# Side-chain swaps in an antibody Fv against a Prauserella zinc-finger protein

The target was a transcription factor zinc-finger domain-containing protein from Prauserella.

Target sequence: MSNMSDAVPCPRCHGQGVVLTAKIVRTQELIRICDECDAVWPPDADLDVRRFVDFGTYMERQGFPGLWDEIVEL

Starting Fv, with heavy (HC) and light (LC) chains each numbered sequentially: VH: EVQLVESGGGLVKPGGSLKLSCAASGFTSNYNDMSWVRQTPEKRLELVAHINYIGSFTYYPDTVKGRFTISRDNAKNTLYLQMSSLKSEDTAMYYCTREEIFQYAFAYWGQGTTLTVSS VL: DIVMTQSHKFMSTSVGDRVSITCKASQDIRDNLAWYQQRPGQSPKLLIYSASNRHTGVPDRFTGSGSGTDFTFTISSVQAEDLAVYYCQQAYLLQVTFGGGTKLEIK

In silico complex, binder last:
Amino acid sequence: MSNMSDAVPCPRCHGQGVVLTAKIVRTQELIRICDECDAVWPPDADLDVRRFVDFGTYMERQGFPGLWDEIVEL
Amino acid sequence: EVQLVESGGGLVKPGGSLKLSCAASGFTSNYNDMSWVRQTPEKRLELVAHINYIGSFTYYPDTVKGRFTISRDNAKNTLYLQMSSLKSEDTAMYYCTREEIFQYAFAYWGQGTTLTVSS
Amino acid sequence: DIVMTQSHKFMSTSVGDRVSITCKASQDIRDNLAWYQQRPGQSPKLLIYSASNRHTGVPDRFTGSGSGTDFTFTISSVQAEDLAVYYCQQAYLLQVTFGGGTKLEIK
Repeated sequence: MSNMSDAVPCPRCHGQGVVLTAKIVRTQELIRICDECDAVWPPDADLDVRRFVDFGTYMERQGFPGLWDEIVEL
Repeated sequence: EVQLVESGGGLVKPGGSLKLSCAASGFTSNYNDMSWVRQTPEKRLELVAHINYIGSFTYYPDTVKGRFTISRDNAKNTLYLQMSSLKSEDTAMYYCTREEIFQYAFAYWGQGTTLTVSS
Repeated sequence: DIVMTQSHKFMSTSVGDRVSITCKASQDIRDNLAWYQQRPGQSPKLLIYSASNRHTGVPDRFTGSGSGTDFTFTISSVQAEDLAVYYCQQAYLLQVTFGGGTKLEIK
């Protein structure tokens, strides 16, 4: 179980989910993603509620399925 | 100030090879995708190659796939385009571009470098 | 491929006029559209992204509207420096495609 003191509450869903660092298997791109609302940020960006994209939308633009089995949690 | 500067264009015969470079400076983040976009003599704009911010994923349209290779060296802030088996239809101005992430819009363009493929 | 069509290759206008340039996508691209300006001898410059958002530093006389398949770029009061070719571009897929361009001429 992850150390709860390292959890990053998701600003979009008001802490319902936590923001994880993950890797998209197909592209090996690093992302930060909320495990509840699927909001995605760049790995080095501040978690700004105005600068996220939905995971499904992000994958669709690349022609890939927006499924969580496309990523691995780091 | 942010800047993209292309180099390496020139005159090449059909079947030849050429490598383009693009030096990036003044950017505060390395988490932006980069692309090569060309402008034909008829003034049409075409994506030529795309590379994600860490260099692990690339995309090429069918017109250049197998002949062109995009790469980046993030330590040197440099983007490359290796071109081989050049054809007359590859004649164009080649622009280095950089996206703002999540916009899929080319926010930054270099001045371009010209490739002419002629016998 | 998503085909982007700019139905007018040329448009003539006068300083101070309102002008609108149109762009049509061959399929629904939602609001994933960008507009670029290319002045003679220069590189393209991003003006509008996400159909209606001005890029940083772009004057407010430049606006974009539309969604789905039909998009419009408007200059509310044309100035002499607006003489350029204007391109639309779909950003719906990684495989971006551009319109053929519309050259704005001052008469």

All structures and effects on binding described here were computed, not measured.

## CDR-H2, CDR-H3 and the light-chain contacts

Trial 1 paired HC Y53W with LC L94K and was predicted to impair binding. HC Y53 had rested against target E29, L30 and P43 and hydrogen-bonded to the L30 backbone. LC L94 had lain against target Q62 and shared a backbone hydrogen bond with target R61. The variant could not be placed reliably, so the effects of the bulkier ring and the added charge stayed unresolved. The starting design remained the incumbent.

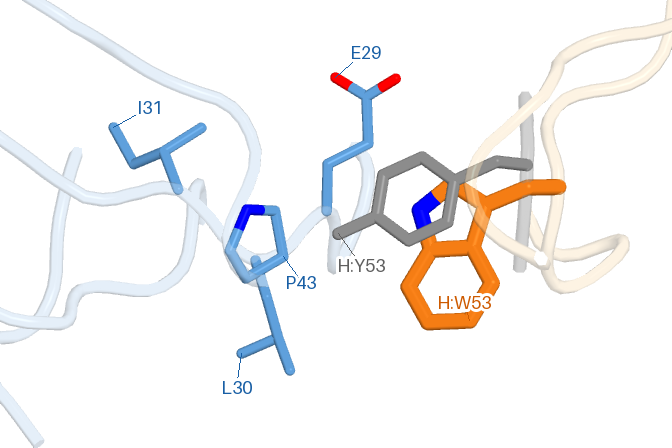
HC Y53W is shown near target E29, L30 and P43, with the old side chain gray, the new one orange and target residues blue. The close-ups each come from a single predicted structure, whose polar contacts are dashed; the text counts only contacts that most of the models share.

In trial 2, HC F102L with LC R30S was expected to leave affinity about unchanged, and the pair was not kept. Leucine retained the phenylalanine's contacts with target P42 and V53 but lost V40, W41 and Y58. Serine gave up the salt bridge from LC R30 to target E60. The contacts did not explain why these losses cost so little.

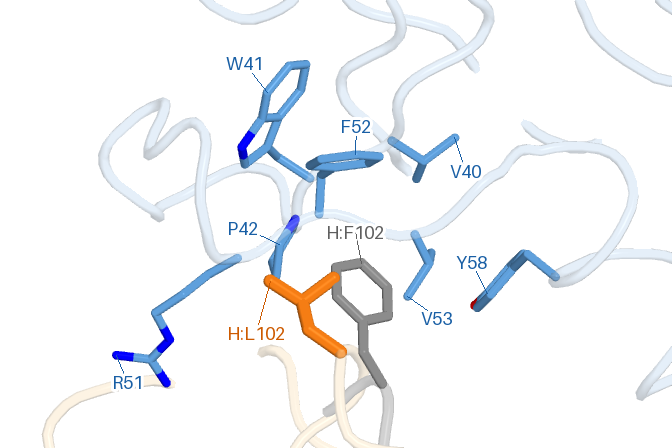
HC F102L is shown with target V40, W41, P42, V53 and Y58.

Trial 3 introduced HC I54N and HC I101M, which together were predicted to improve binding. HC I54 had only grazed target Q28 and E29, whereas asparagine hydrogen-bonded to the backbone of target T27 and Q28. Methionine lay against target P42, as isoleucine had. Pairing an amide with exposed backbone was a plausible source of the gain, although neither swap was tested alone. Both entered the incumbent.

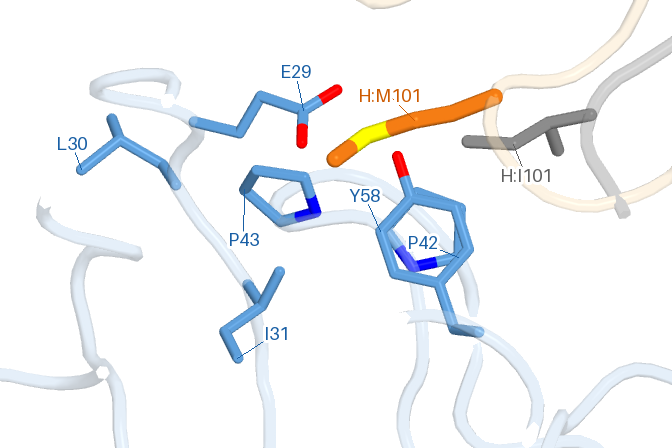
HC I101M is shown with target I31, P42, P43 and Y58.

HC Y53G and LC L94Q, in trial 4, were expected to reduce affinity sharply and were discarded. In the incumbent, the tyrosine contacted target E29 and the L30 backbone, and the leucine rested on target R61. No dependable complex emerged for the variant. Glycine presumably removed packing surface and loosened the loop, but the polar glutamine could also have contributed.

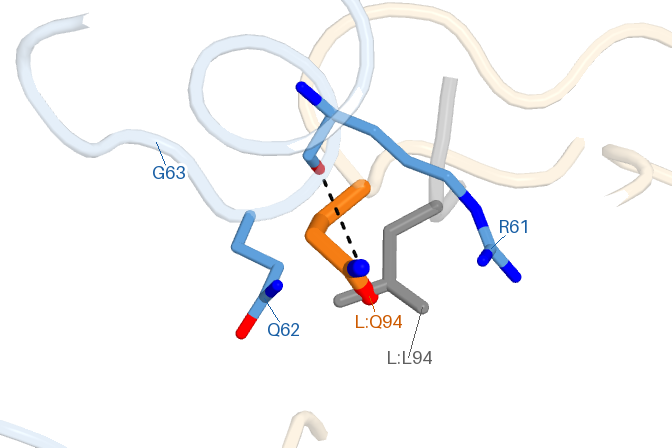
LC L94Q is shown beside target R61, Q62 and G63.

Trial 5 combined HC N52S, Y53R and S56L, and the prediction was severely impaired binding. The original residues had hydrogen-bonded to target E29, the L30 backbone and the T27 backbone, respectively. The variant's placement was uncertain, but changing all three probably disrupted the polar fit between CDR-H2 and this stretch of the target. The incumbent stood.

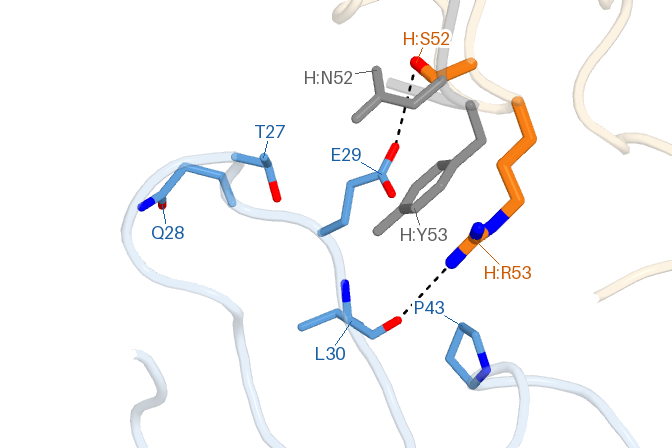
HC Y53R and N52S are shown along target T27, Q28, E29 and L30.

## CDR-H3 and the surface around target P42, R51 and R61

Trial 6 made a single swap, HC Y104L, which was expected to enhance affinity and was carried forward. Leucine sat against target R61 just as tyrosine had, and the differences appeared nearby. HC M101 reached target A45, HC Q103 hydrogen-bonded to the target F52 backbone, and LC Y49 met target R51, while HC F102 lost target V53. The smaller side chain may have let the surrounding loops settle more closely onto the target.

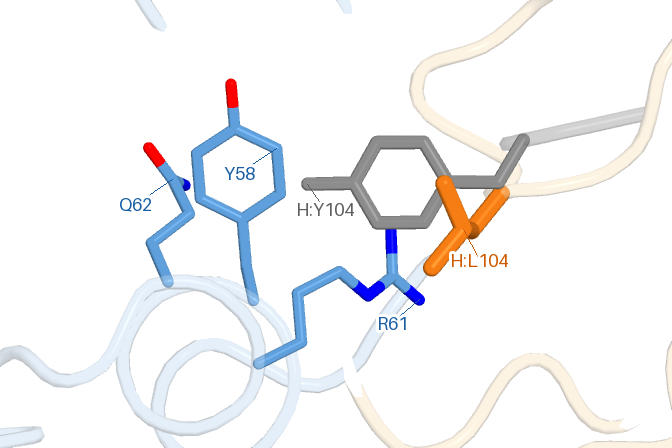
HC Y104L is shown with target Y58, R61 and Q62.

In trial 7, HC M101I and L104F were predicted to impair binding. Methionine had spanned target P42, A45 and R51, whereas isoleucine only brushed R51. Phenylalanine kept the contact with target R61. Elsewhere, HC F102 regained target V53 but lost its backbone hydrogen bond to R61, HC N52 lost its bond to target E29, and LC Y49 left target R51. Shorter reach at HC 101, a ring again at HC 104, or both could have been responsible. Neither swap was kept.

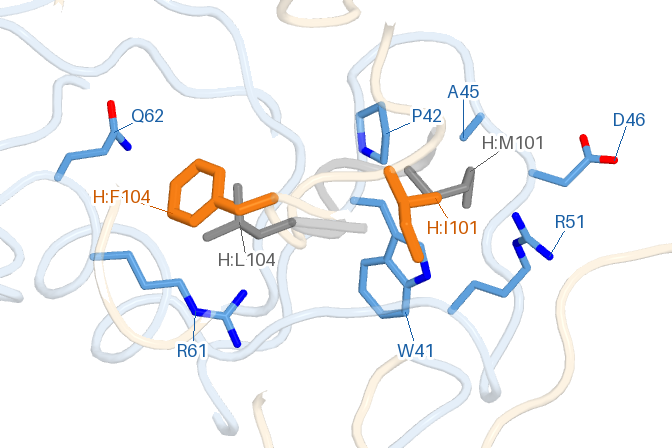
HC M101I and L104F are shown with target P42, A45, R51 and R61.

Trial 8 tested HC N54S with HC M101P, for which a large reduction in affinity was expected. Serine lost the hydrogen bond to the target T27 backbone, and proline held target P42 but not A45 or R51. HC E99 gained a salt bridge to target R61 and HC F102 met target V53, yet the hydrogen bonds from HC F102 and Q103 and the LC Y49 contact disappeared. Serine may have been too short, and proline may have constrained CDR-H3. The incumbent was retained.

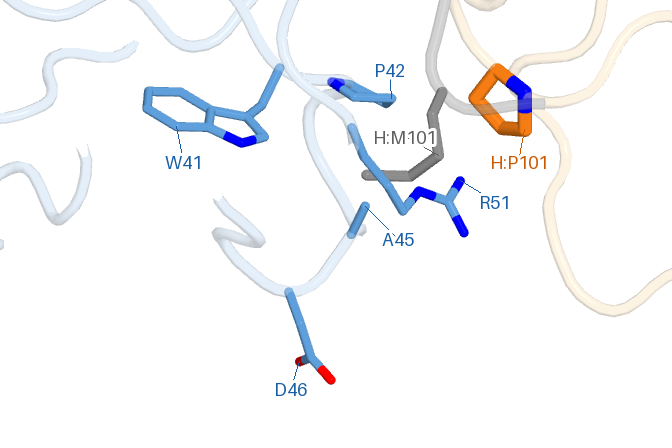
HC M101P is shown near target P42, A45 and R51.

## The loops facing target E29, D44 and R61

HC S29D and Y53E made up trial 9 and were predicted to impair binding greatly, so both were dropped. Serine had hydrogen-bonded to target D44, and tyrosine had lain over target E29 while bonding to the L30 backbone. Each swap put a negative charge at a position facing an acidic residue. Repulsion was therefore a reasonable inference, although the model was too uncertain to show it.

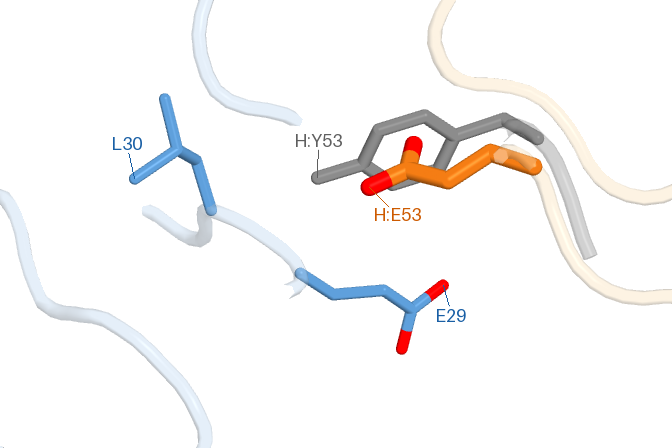
HC Y53E is shown beside target E29 and L30.

Trial 10 brought together HC F106M, LC Y92F and LC L93I and was expected to enhance affinity. HC 106 made no consistent target contact before or after. The two LC positions went from skimming target E60 and R61 to skimming only R61. These contacts did not account for the gain, and no single swap could be credited. All three joined the incumbent.

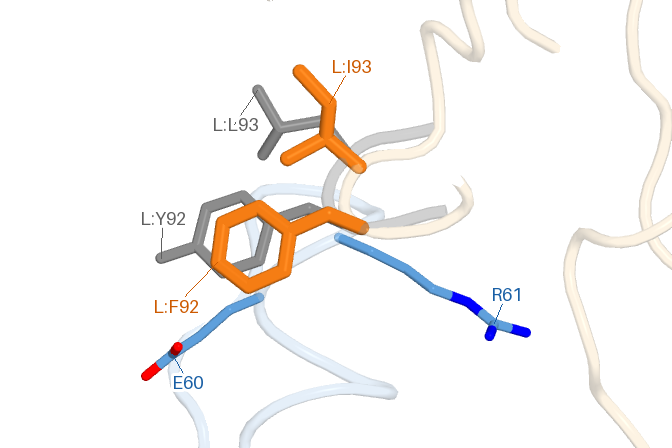
LC Y92F and L93I are shown with target E60 and R61.

For trial 11, HC N52L and Y53F, binding was predicted to be strongly impaired. Both original residues had rested on target E29, with asparagine hydrogen-bonding to it and tyrosine to the target L30 backbone. The variant gave no trustworthy binding geometry and was rejected. Because the swaps roughly preserved size while removing polar groups, the result suggested that shape alone was insufficient here.

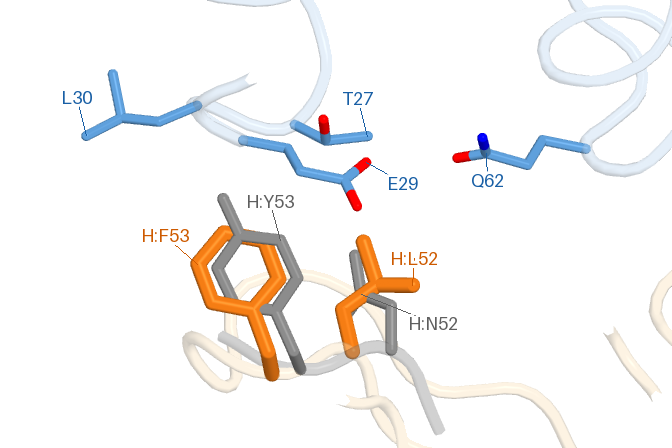
HC Y53F and N52L are shown with target T27, E29 and L30.

Trial 12, HC F57L with HC F102I, was expected to reduce affinity and left the incumbent in place. At HC 57, leucine kept target Q62 but lost F64. At HC 102, isoleucine exchanged target I31 for F52 and V53, while retaining V40, W41, P42, Y58 and the backbone hydrogen bond to R61. Since another aliphatic residue at HC 102 had been tolerated in trial 2, the lost aromatic contact with target F64 was a plausible but unproven cause.

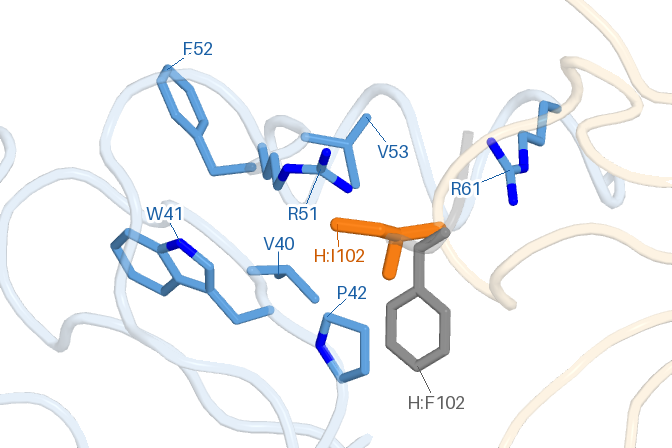
HC F102I is shown among target V40, W41, P42, F52 and V53.

## CDR-H1, CDR-H2 and the light-chain edge

In trial 13, HC S29L and Y53N were predicted to impair binding severely and were not adopted. Leucine lost the serine's hydrogen bond to target D44. Asparagine still lay against target E29, but hydrogen-bonded to that residue instead of the L30 backbone. This bond and a new one from the LC A91 backbone to target R61 apparently did not compensate for the two that were lost.

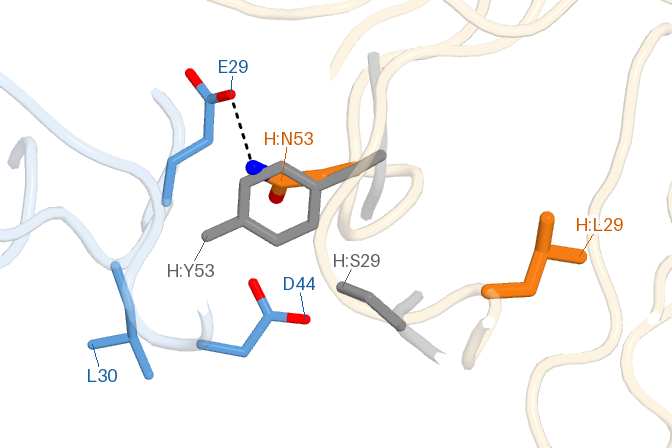
HC Y53N and S29L are shown with target E29, L30 and D44.

Trial 14 paired LC N32L with LC Q95P, and improved binding was predicted. Asparagine had made only glancing contact with target T57, whereas leucine packed against it, perhaps favored by the threonine's methyl group. LC 95 had no stable target contact in either form, though proline could have helped indirectly by stiffening CDR-L3. Both swaps passed into the incumbent.

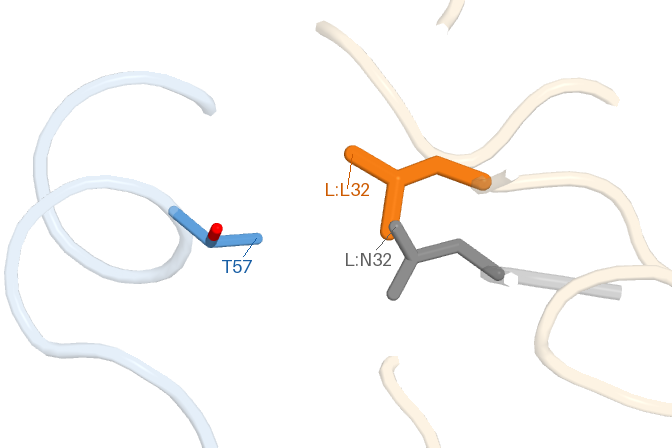
LC N32L is shown next to target T57.

HC S29R and Y53H, in trial 15, were expected to reduce affinity greatly. Arginine lay against target D44 and A45 without the serine's hydrogen bond, and histidine bonded to target E29 instead of the L30 backbone. The Fv also shifted. HC N30 gained a backbone hydrogen bond to target D44, HC M101 met target A45 and R51, and HC D33 moved away from the like-charged target E29. However, HC N52 lost its packing on target E29, and HC F57 left target F64. The new contacts seemed a poor exchange for the old, and the incumbent stayed.

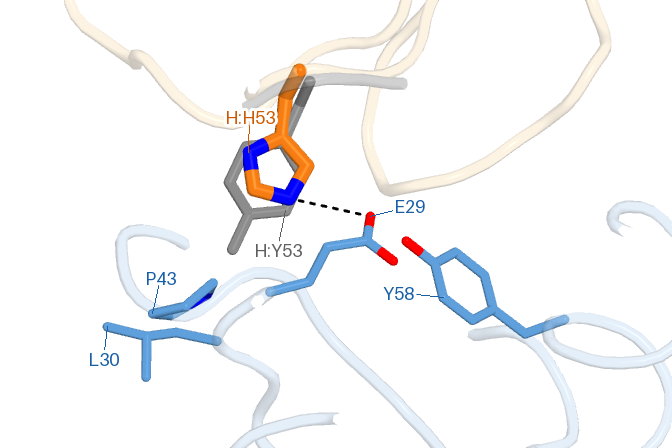
HC Y53H is shown with target E29, L30, P43 and Y58.

## The interface as a whole

The best design was the incumbent from trial 14, carrying HC I54N, I101M, Y104L and F106M with LC N32L, Y92F, L93I and Q95P. It was predicted to bind far better than the starting Fv, and its interface was modelled with confidence.

Final sequence: VH: EVQLVESGGGLVKPGGSLKLSCAASGFTSNYNDMSWVRQTPEKRLELVAHINYNGSFTYYPDTVKGRFTISRDNAKNTLYLQMSSLKSEDTAMYYCTREEMFQLAMAYWGQGTTLTVSS VL: DIVMTQSHKFMSTSVGDRVSITCKASQDIRDLLAWYQQRPGQSPKLLIYSASNRHTGVPDRFTGSGSGTDFTFTISSVQAEDLAVYYCQQAFILPVTFGGGTKLEIK

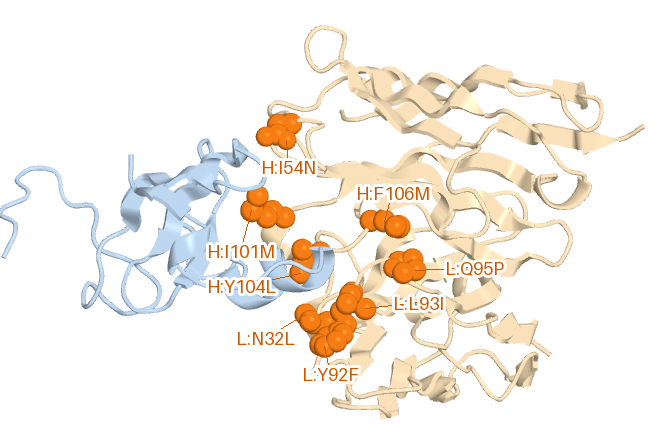
The final complex is shown with the target pale blue, the Fv pale orange and the side chains that differ from the start as orange spheres.

The predictions favored a CDR-H2 that offered hydrogen bonds to the target backbone: HC Y53 to target L30, and HC N54 and S56 to target T27, with HC N52 against target E29. On the flanks, they favored a small hydroxyl at HC 29 for target D44 and an aromatic ring at HC 57 for target Q62 and F64.

In CDR-H3, they favored flexible methionine at HC 101 and leucine rather than a ring at HC 104. In the final model, HC M101 covered target P42, V53 and Y58, and HC L104 met target V53. HC F102 lay against target R51 and F52, though its partners varied between models. Target R61 formed salt bridges with HC D33 and E99, neither of which was swapped, and contacted LC L94. A nonpolar LC 32 suited target T57.

The predictions disfavored acidic residues opposite target E29 and D44, removal of the polar groups in CDR-H2, and variants with isoleucine or proline at HC 101. Above all, every variant that replaced HC Y53 was predicted to bind worse, although each carried another swap, so the tyrosine's own contribution was never isolated.